# A minibinder against a Piroplasmida sulfhydryl oxidase

We began with a 67-residue minibinder that laid its second helix across a largely helical surface of its target, a sulfhydryl oxidase from Piroplasmida.

Target sequence: MVWLFSYIKDAFKRCEDAACRDEHDPSLVASATGTTLPPTRSELGRAGWLYLHSLAANFPDNPTELDSLRVKAWCYSFAELYPCHICKDGLVEIYKRIPPVTDNRRQFLLWTHDLHNAVNRDLSYPVFNATYEDLLRKYGPGGNV

Starting design: NTEEDKKEKKFLEEYLKQLLEEKAEAKEKIKSASGKEKSNAEFRLEATNAYIELTEHMIKELDKKLN

In silico complex, binder last:
């Protein structure tokens, strides 16, 4: 329990300086490999979307009630613990109008797509139109490698 | 085994009690807050409801195993 809270705190500390910026500060000395700085907001977001879409694409087609309840609770914890306070404020508002849907793989995967587009709209980024089959091909078994 | 299941159920019942307290706190905050603070409390309520629903289901499943 204690090590888990320490790990979570370290993750938040690491992302706070970089997660609230869109690009690395050019005055900071970074190696040519570019890996000594905390992640940017964009880097955190890309990793988060990859994980979330992949989680949903590998969710059972016919989940148990426990599967559905557990991943729904996880979705709320994910947003609550997101290591960017400005990003979390946005997720809180989006969850109110697009709450997690975890009844089955199709609904959950399509929800992650709707969530992603809602975030893109809030940031004035282009939205994308993907079918369930498109999302499975990209993120499902065999698509992640 | 039965003893591990009884310990897990006791833990979940204690956790559920804490969640019900957090739910009541969120409801009170919603009455007194506005703007961003109210939105955060509303989200907190929905998150806590999700945790309660999961915890109640797990207790129910343990009751079936123990009976």
């Amino acid at each position: 329990m204690v090590w888990l809270f320490s790990y979570i705190k370290d993750a938040f500390k690491r992302c706070e300086d970089a997660a609230c910026r869109d690009e690395h500060d050019p005055s900071l000395v970074a190696s040519a490999t570019g890996t000594t700085l905390p992640p940017t907001r964009s880097e955190l977001g890309r990793a988060g979307w990859l994980y979330l879409h992949s989680l949903a694409a590998n969710f059972p087609d016919n989940p148990t009630e426990l599967d559905s309840l557990r991943v729904k609770a996880w979705c709320y914890s994910f947003a609550e613990l997101y290591p960017c306070h400005i990003c979390k404020d946005g997720l809180v508002e989006i969850y109110k109008r697009i709450p997690p849907v975890t009844d089955n793989r199709r609904q959950f995967l399509l929800w992650t797509h709707d969530l992603h587009n809602a975030v893109n709209r809030d940031l004035s980024y282009p939205v994308f139109n993907a079918t369930y089959e498109d999302l499975l091909r990209k993120y499902g078994p065999g698509g992640n490698v | 085994n039965t003893e591990e299941d009884k310990k897990e159920k006791k833990f979940l019942e204690e956790y559920l009690k804490q969640l019900l307290e957090e739910k009541a706190e969120a409801k009170e905050k919603i009455k007194s807050a506005s703007g961003k603070e109210k939105s955060n409390a509303e989200f907190r309520l929905e998150a806590t409801n999700a945790y309660i629903e999961l915890t109640e289901h797990m207790i129910k499943e343990l009751d079936k195993k123990l009976n």

All structures here were predicted, and each outcome came from comparing computed interfaces, with nothing measured.

At one end of the interface, the binder's K36, S39 and E42 made polar contacts with the target's D89, E93 and K96, respectively. In the middle, binder F43 sat among target Y76, A79, E80, V92 and Y95, while binder R44 paired with target E80. The binder's E46, A47, A50 and Y51 gathered around target Y76. At the far end, binder E53, L54 and H57 covered the area around target L69.

Each mutant was made from the parent sequence, meaning the best design up to that point, and only an improvement replaced it.

1. Changing E to T at position 46 and A to I at position 47 was predicted to be severely damaging. Both new residues still lay against target Y76, and I47 also reached target E80, but binder S39 and E42 lost their polar links to target E93 and K96. Beta-branched side chains suit helices poorly, and the added bulk at 47 may have disturbed the fit, though neither mutation was tested alone.

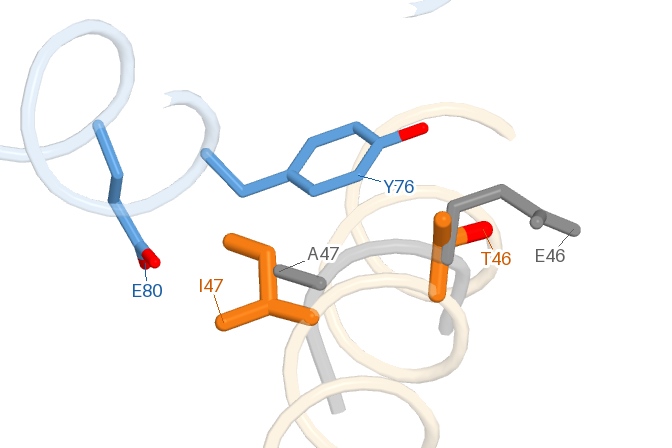
E to T at position 46 and A to I at position 47 near target Y76 and E80, with old side chains gray, new ones orange and target residues blue. Only one of the repeated predictions is pictured each time, with dashes for its possible hydrogen bonds; the text goes by what most predictions agree on, which may be fewer bonds.

2. Y to D at position 51 was predicted to be tolerated, with little change. The tyrosine had rested on target A73 and Y76 and hydrogen-bonded to S77 and E80. Aspartate only grazed target A73, which binder A50 now contacted. Evidently the tyrosine's network mattered less than its appearance suggested.

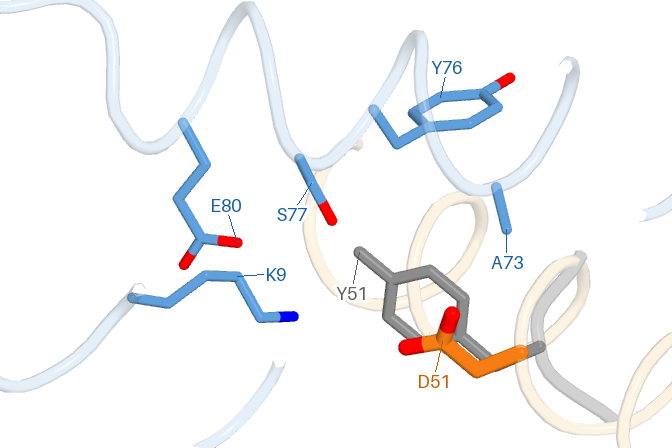
Y to D at position 51, with target A73, Y76, S77 and E80.

3. A mutant with R to S at position 44 and Y to L at position 51 was expected to be a weaker binder. Serine gave up the salt bridge to target E80, and leucine kept only a faint touch on target A73, with none of the tyrosine's hydrogen bonds. Removing polar contacts at both positions together may have been too much.

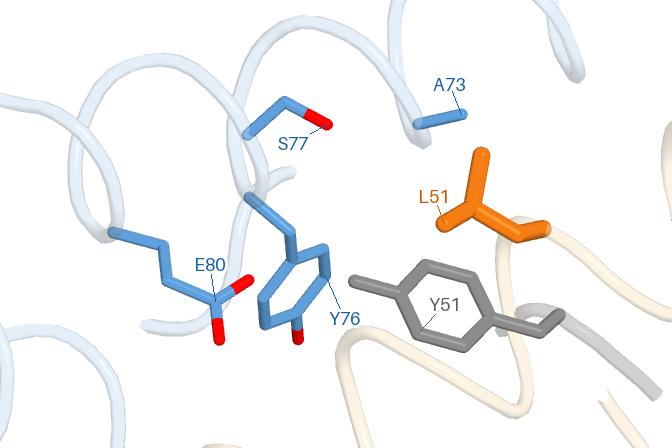
Y to L at position 51, facing target A73, Y76, S77 and E80.

4. On its own, R to L at position 44 was computed to be roughly neutral. The salt bridge to target E80 gave way to a glancing contact with target F5. Binder Y51 also lost some contacts, while binder E22 met target W3. The bridge therefore seemed dispensable here, and the starting design remained the parent sequence.

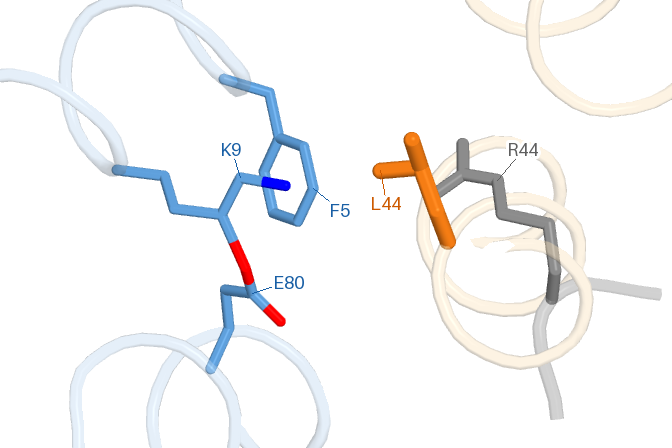
R to L at position 44, with target F5, K9 and E80.

5. H to F at position 57 was predicted to boost binding. Both rings lay against the same target residues, E65, L66 and L69, so the gain probably came from the character of the contact. A patch built around leucines should suit a nonpolar phenyl ring better than a polar imidazole. F57 entered the parent sequence.

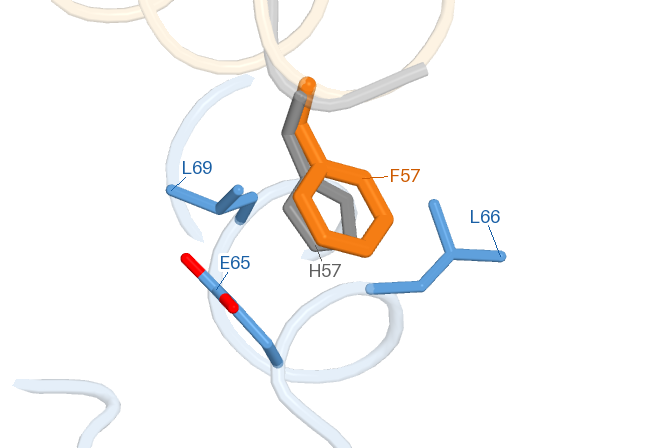
H to F at position 57, beside target E65, L66 and L69.

6. F to P at position 57 was computed to be highly unfavorable. Proline held on to target L66 but no longer reached E65 or L69, and binder E53 and K36 lost their packing against target L69 and D89. Besides covering less surface, proline lacks the backbone hydrogen that a helix needs, so it may also have distorted this end.

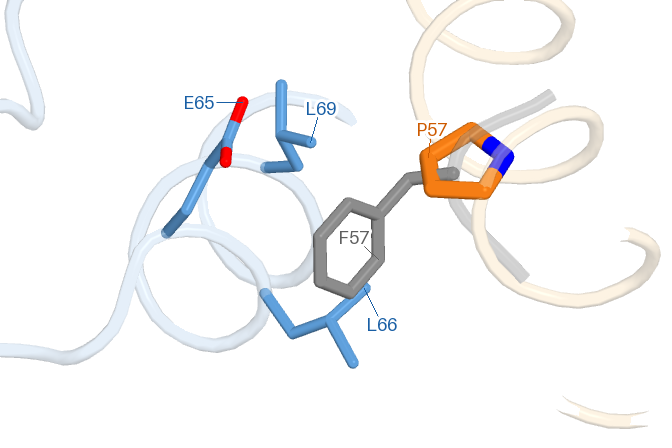
F to P at position 57, beside target E65, L66 and L69.

7. Pairing R to H at position 44 with Y to L at position 51 was predicted to diminish binding. Histidine replaced the salt bridge to target E80 with a hydrogen bond, and leucine leaned on target A73 without bonding to S77 or E80. Since aspartate had been tolerated at 51, that site may prefer a polar group, but leucine was never tested without a mutation at 44.

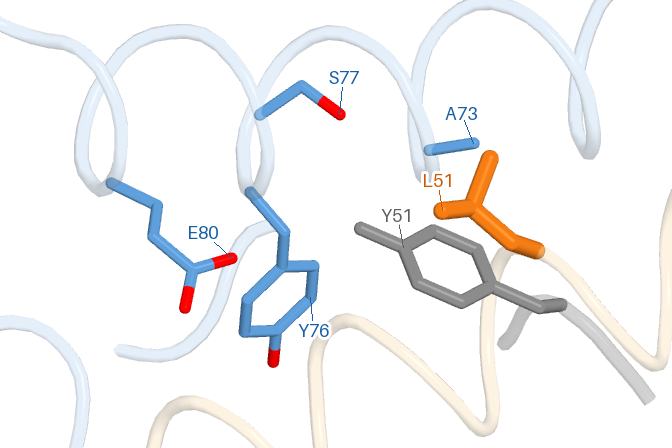
Y to L at position 51, near target A73, Y76, S77 and E80.

8. Together, E to M at position 46 and A to G at position 47 were predicted to be advantageous. Where glutamate had contacted target Y76, methionine spanned Y76 and K96, while glycine scarcely met Y76. Binder E42 and A50 gained packing on target K96 and A73, although binder Y51 lost contacts. A flexible, nonpolar side chain beside a tiny residue may have let the helix settle better. The credit belonged to the pair, and both were carried forward.

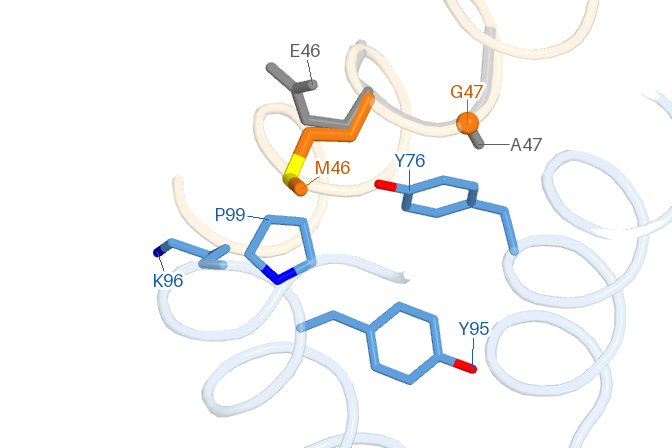
E to M at position 46 and A to G at position 47 near target Y76, Y95, K96 and P99, with the old binder laid onto the new pose.

9. With K to H at position 36 and E to D at position 42, the mutant was expected to bind more weakly. Histidine traded the salt bridge to target D89 for hydrogen bonds to H85 and D89. Aspartate kept the bridge to target K96 but sat close to the negative E93. The pose shifted, and binder F43 lost target Y76. Charge repulsion and the shorter reach of both side chains were plausible causes.

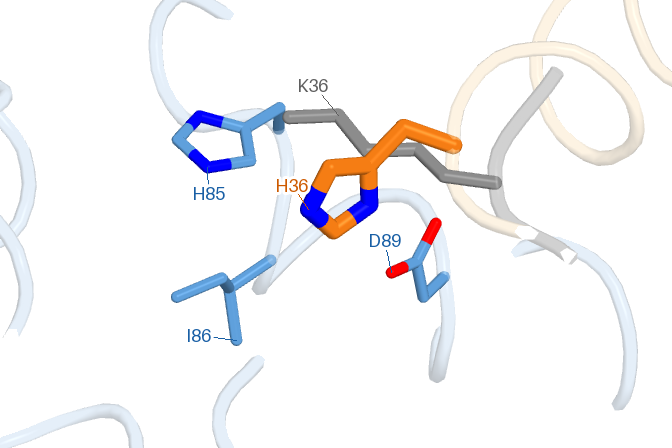
K to H at position 36 near target H85, I86 and D89, with the old binder superimposed on the new pose.

10. F to W at position 43 with M to Q at position 46 was predicted to diminish binding sharply. Tryptophan kept the phenylalanine's neighbors and added a hydrogen bond to target E80. Glutamine bonded to target Y76 but let go of K96. The binder shifted, perhaps because the larger ring fitted poorly or because the methionine's packing was missed, and the new hydrogen bonds did not compensate.

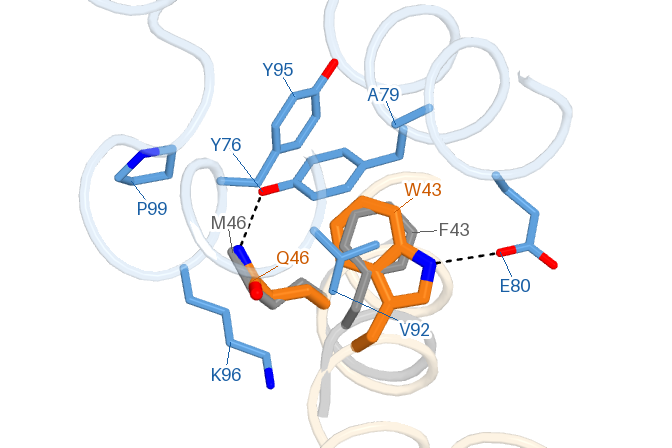
F to W at position 43 and M to Q at position 46, among target Y76, E80, V92, Y95 and K96.

11. L to F at position 19 and R to K at position 44 were computed to make little difference. Position 19, on the first helix, had no stable contact with the target either way. Lysine formed a salt bridge to target E80, which arginine had not held steadily in this parent sequence. Again that bridge appeared to count for little, and neither mutation was kept.

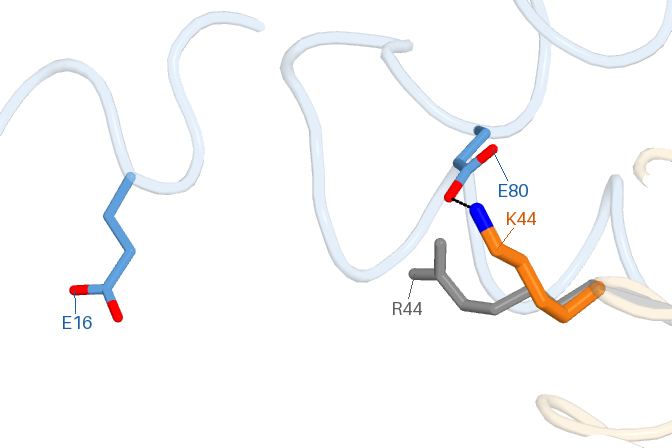
R to K at position 44, with target E16 and E80.

12. E to F at position 42 and F to L at position 57 gave what was expected to be a much weaker binder. F42 still lay against target K96 but could not form the salt bridge. L57 touched target E65, L66 and L69, as the ring had, and the pose moved. The lost charge pair, the smaller side chain at 57, or both could have been responsible.

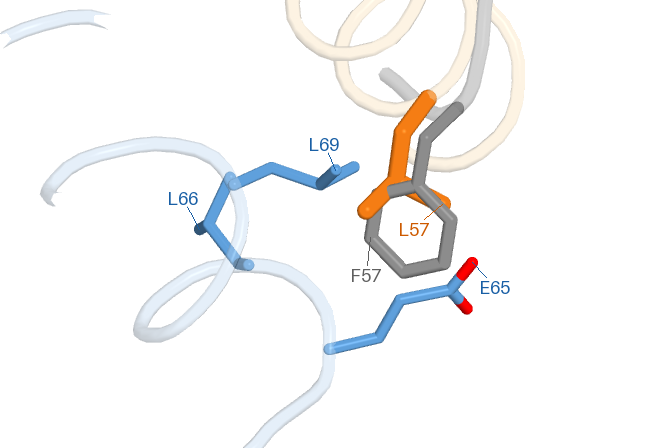
F to L at position 57, beside target E65, L66 and L69.

13. The combination of E to K at position 22 and N to Y at position 40 was computed to be favorable. Position 22, on the first helix, made no lasting target contact before or after. At 40, asparagine had only brushed target V92, whereas tyrosine lay across K88, D89 and V92 and hydrogen-bonded to D89. That added coverage offered a likely explanation, though the mutations were not separated. Both joined the parent sequence.

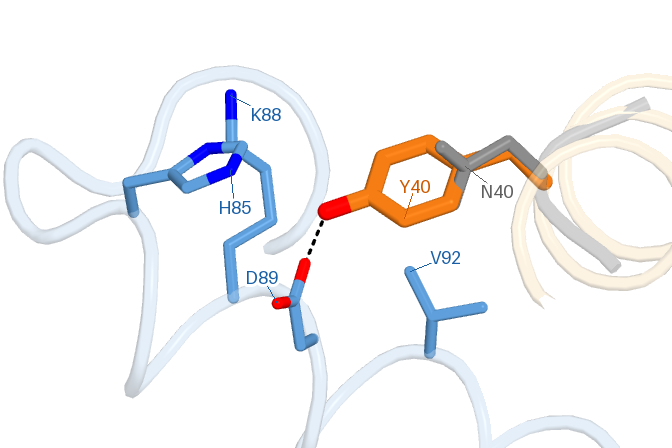
N to Y at position 40, with target H85, K88, D89 and V92.

14. A to R at position 50 plus E to Q at position 53 was predicted to be very damaging. Arginine kept the alanine's neighbors, target K72, A73 and Y76, and glutamine stayed on target L69. Binder E42 lost its packing on target K96, but the contacts hardly explained so large a drop. A long, positive side chain next to target K72 may have been unwelcome.

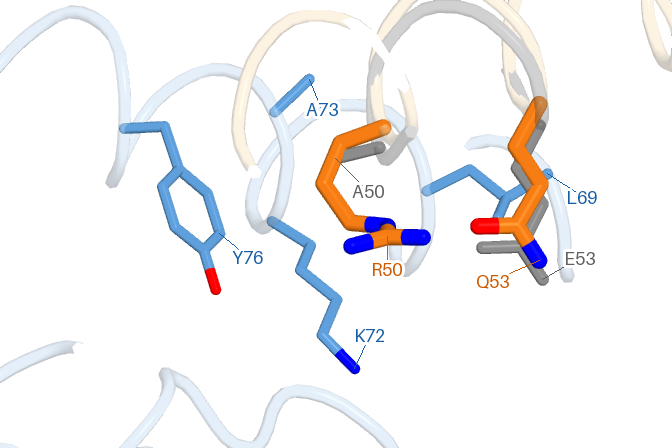
A to R at position 50 and E to Q at position 53, facing target L69, K72, A73 and Y76.

15. A to W at position 50, made alone, was computed to be strongly unfavorable. Tryptophan reached target L69 in addition to K72, A73 and Y76, but binder E53 came off L69 and binder E42 lost its packing on target K96. This suggested that the helices approached closely here, leaving room for little more than a methyl group.

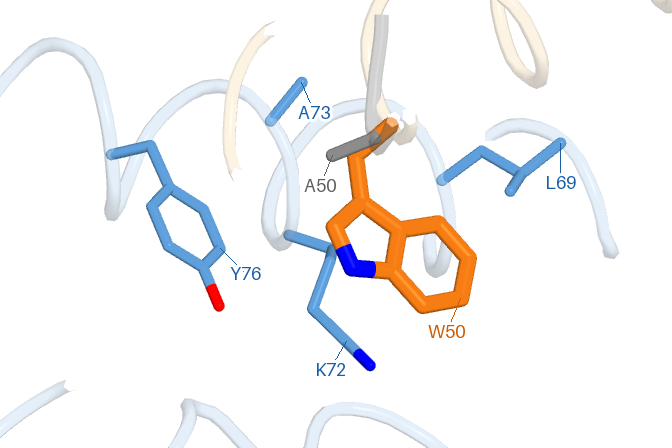
A to W at position 50, facing target L69, K72, A73 and Y76.

16. E to A at position 53 and M to L at position 58 were predicted to be tolerated, without gain. Alanine surrendered most of the contact with target L69, and leucine, like methionine, only skimmed target L66. Both positions appeared peripheral, and the parent sequence stood.

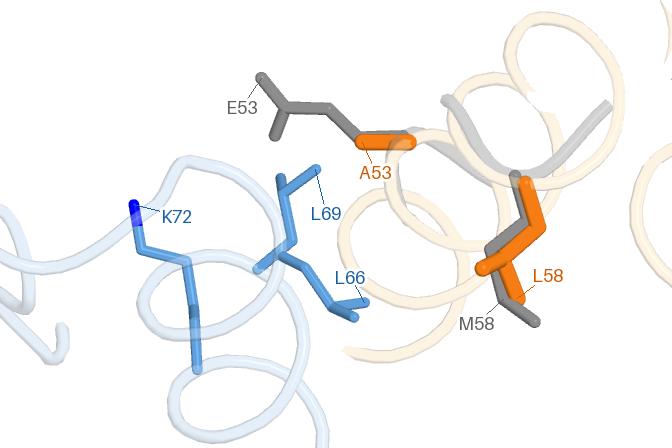
E to A at position 53 and M to L at position 58, with target L66, L69 and K72.

17. Making F to Y at position 43 alongside A to P at position 50 was predicted to diminish binding greatly. Tyrosine bonded to the backbone of target Y76 but lost A79. Proline retained the alanine's contacts, while binder E53 left target L69. A proline in mid-helix or a hydroxyl in a mostly nonpolar pocket could each have been costly.

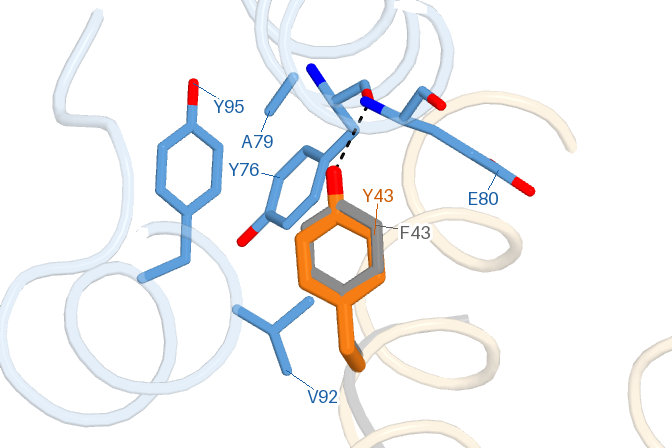
F to Y at position 43, among target Y76, A79, E80, V92 and Y95.

18. Y to H at position 51 was expected to leave binding about the same. Histidine preserved the contact with target A73 and the hydrogen bond to S77, and added a bond to the A73 backbone. This fitted the idea that the site accepted various polar residues. The parent sequence kept its tyrosine.

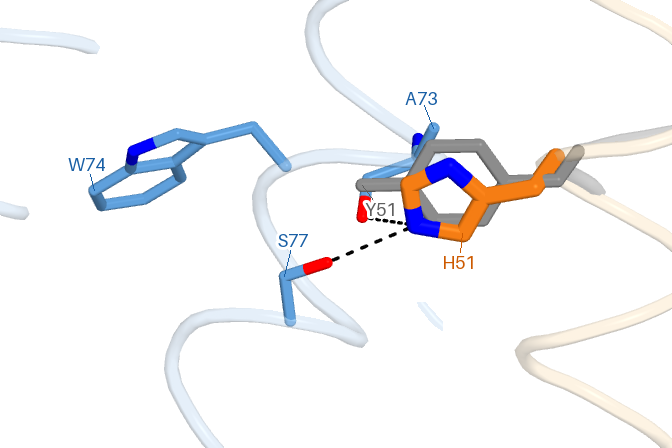
Y to H at position 51, near target A73, W74 and S77.

19. The mutant carrying F to N at position 43 and M to Y at position 58 was expected to be a far weaker binder. Asparagine touched only target V92, abandoning Y76, A79, E80 and Y95, and binder E42, R44 and M46 lost contacts too. Tyrosine at 58 gained packing on target L66. Emptying the central pocket seemed the likelier cause, although it was not isolated.

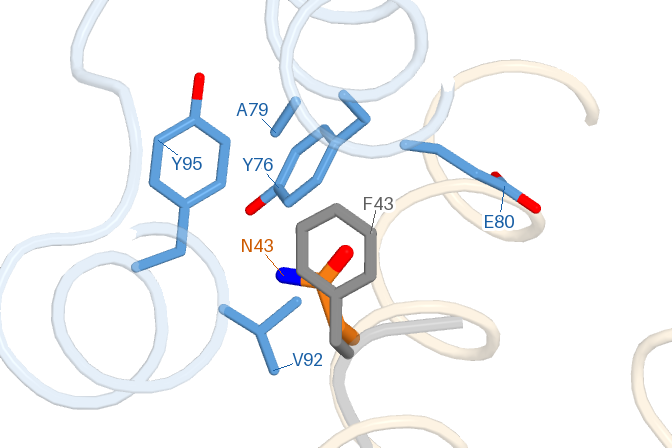
F to N at position 43, among target Y76, A79, E80, V92 and Y95.

The best design overall was mutant 13, which differed from the start by K22, Y40, M46, G47 and F57. It was expected to be a far stronger binder than the starting design, and its interface was predicted with confidence.

Final design: NTEEDKKEKKFLEEYLKQLLEKKAEAKEKIKSASGKEKSYAEFRLMGTNAYIELTEFMIKELDKKLN

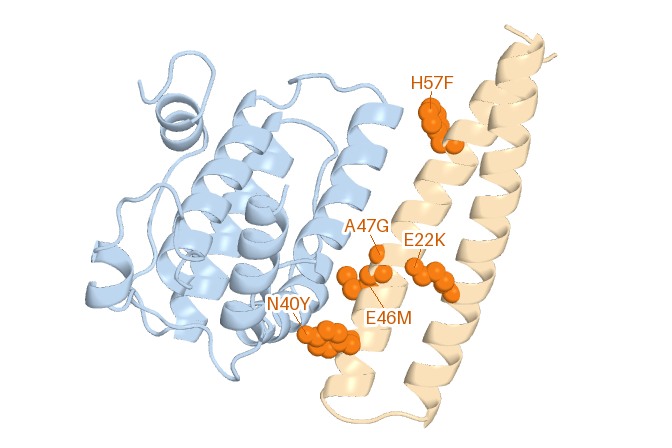
The final complex, with the target pale blue, the binder pale orange and the side chains that differ from the start as orange spheres.

So what did this target want from a binder? The predictions favored an unbroken helix with nonpolar side chains of well-matched size. At its center, binder F43 filled the pocket formed by target Y76, A79, E80, V92 and Y95. Every replacement there fared much worse, though always alongside another mutation. Binder F57 suited the patch around target L66 and L69, with binder L54 close by but untested. Near target Y76, the predictions preferred methionine at 46 paired with glycine at 47, and a small alanine at 50.

Toward target D89 and K96, they favored tyrosine at binder position 40, introduced together with K22, and keeping the salt bridges from binder K36 and E42. Binder positions 44, 53 and 58 were more forgiving, and 51 accepted other polar residues.

The predictions argued against proline in the binding helix, bulk at 50, the beta-branched pair at 46 and 47, and leucine at 51 combined with a mutation at 44. New hydrogen bonds did not rescue mutants in which the central packing had changed.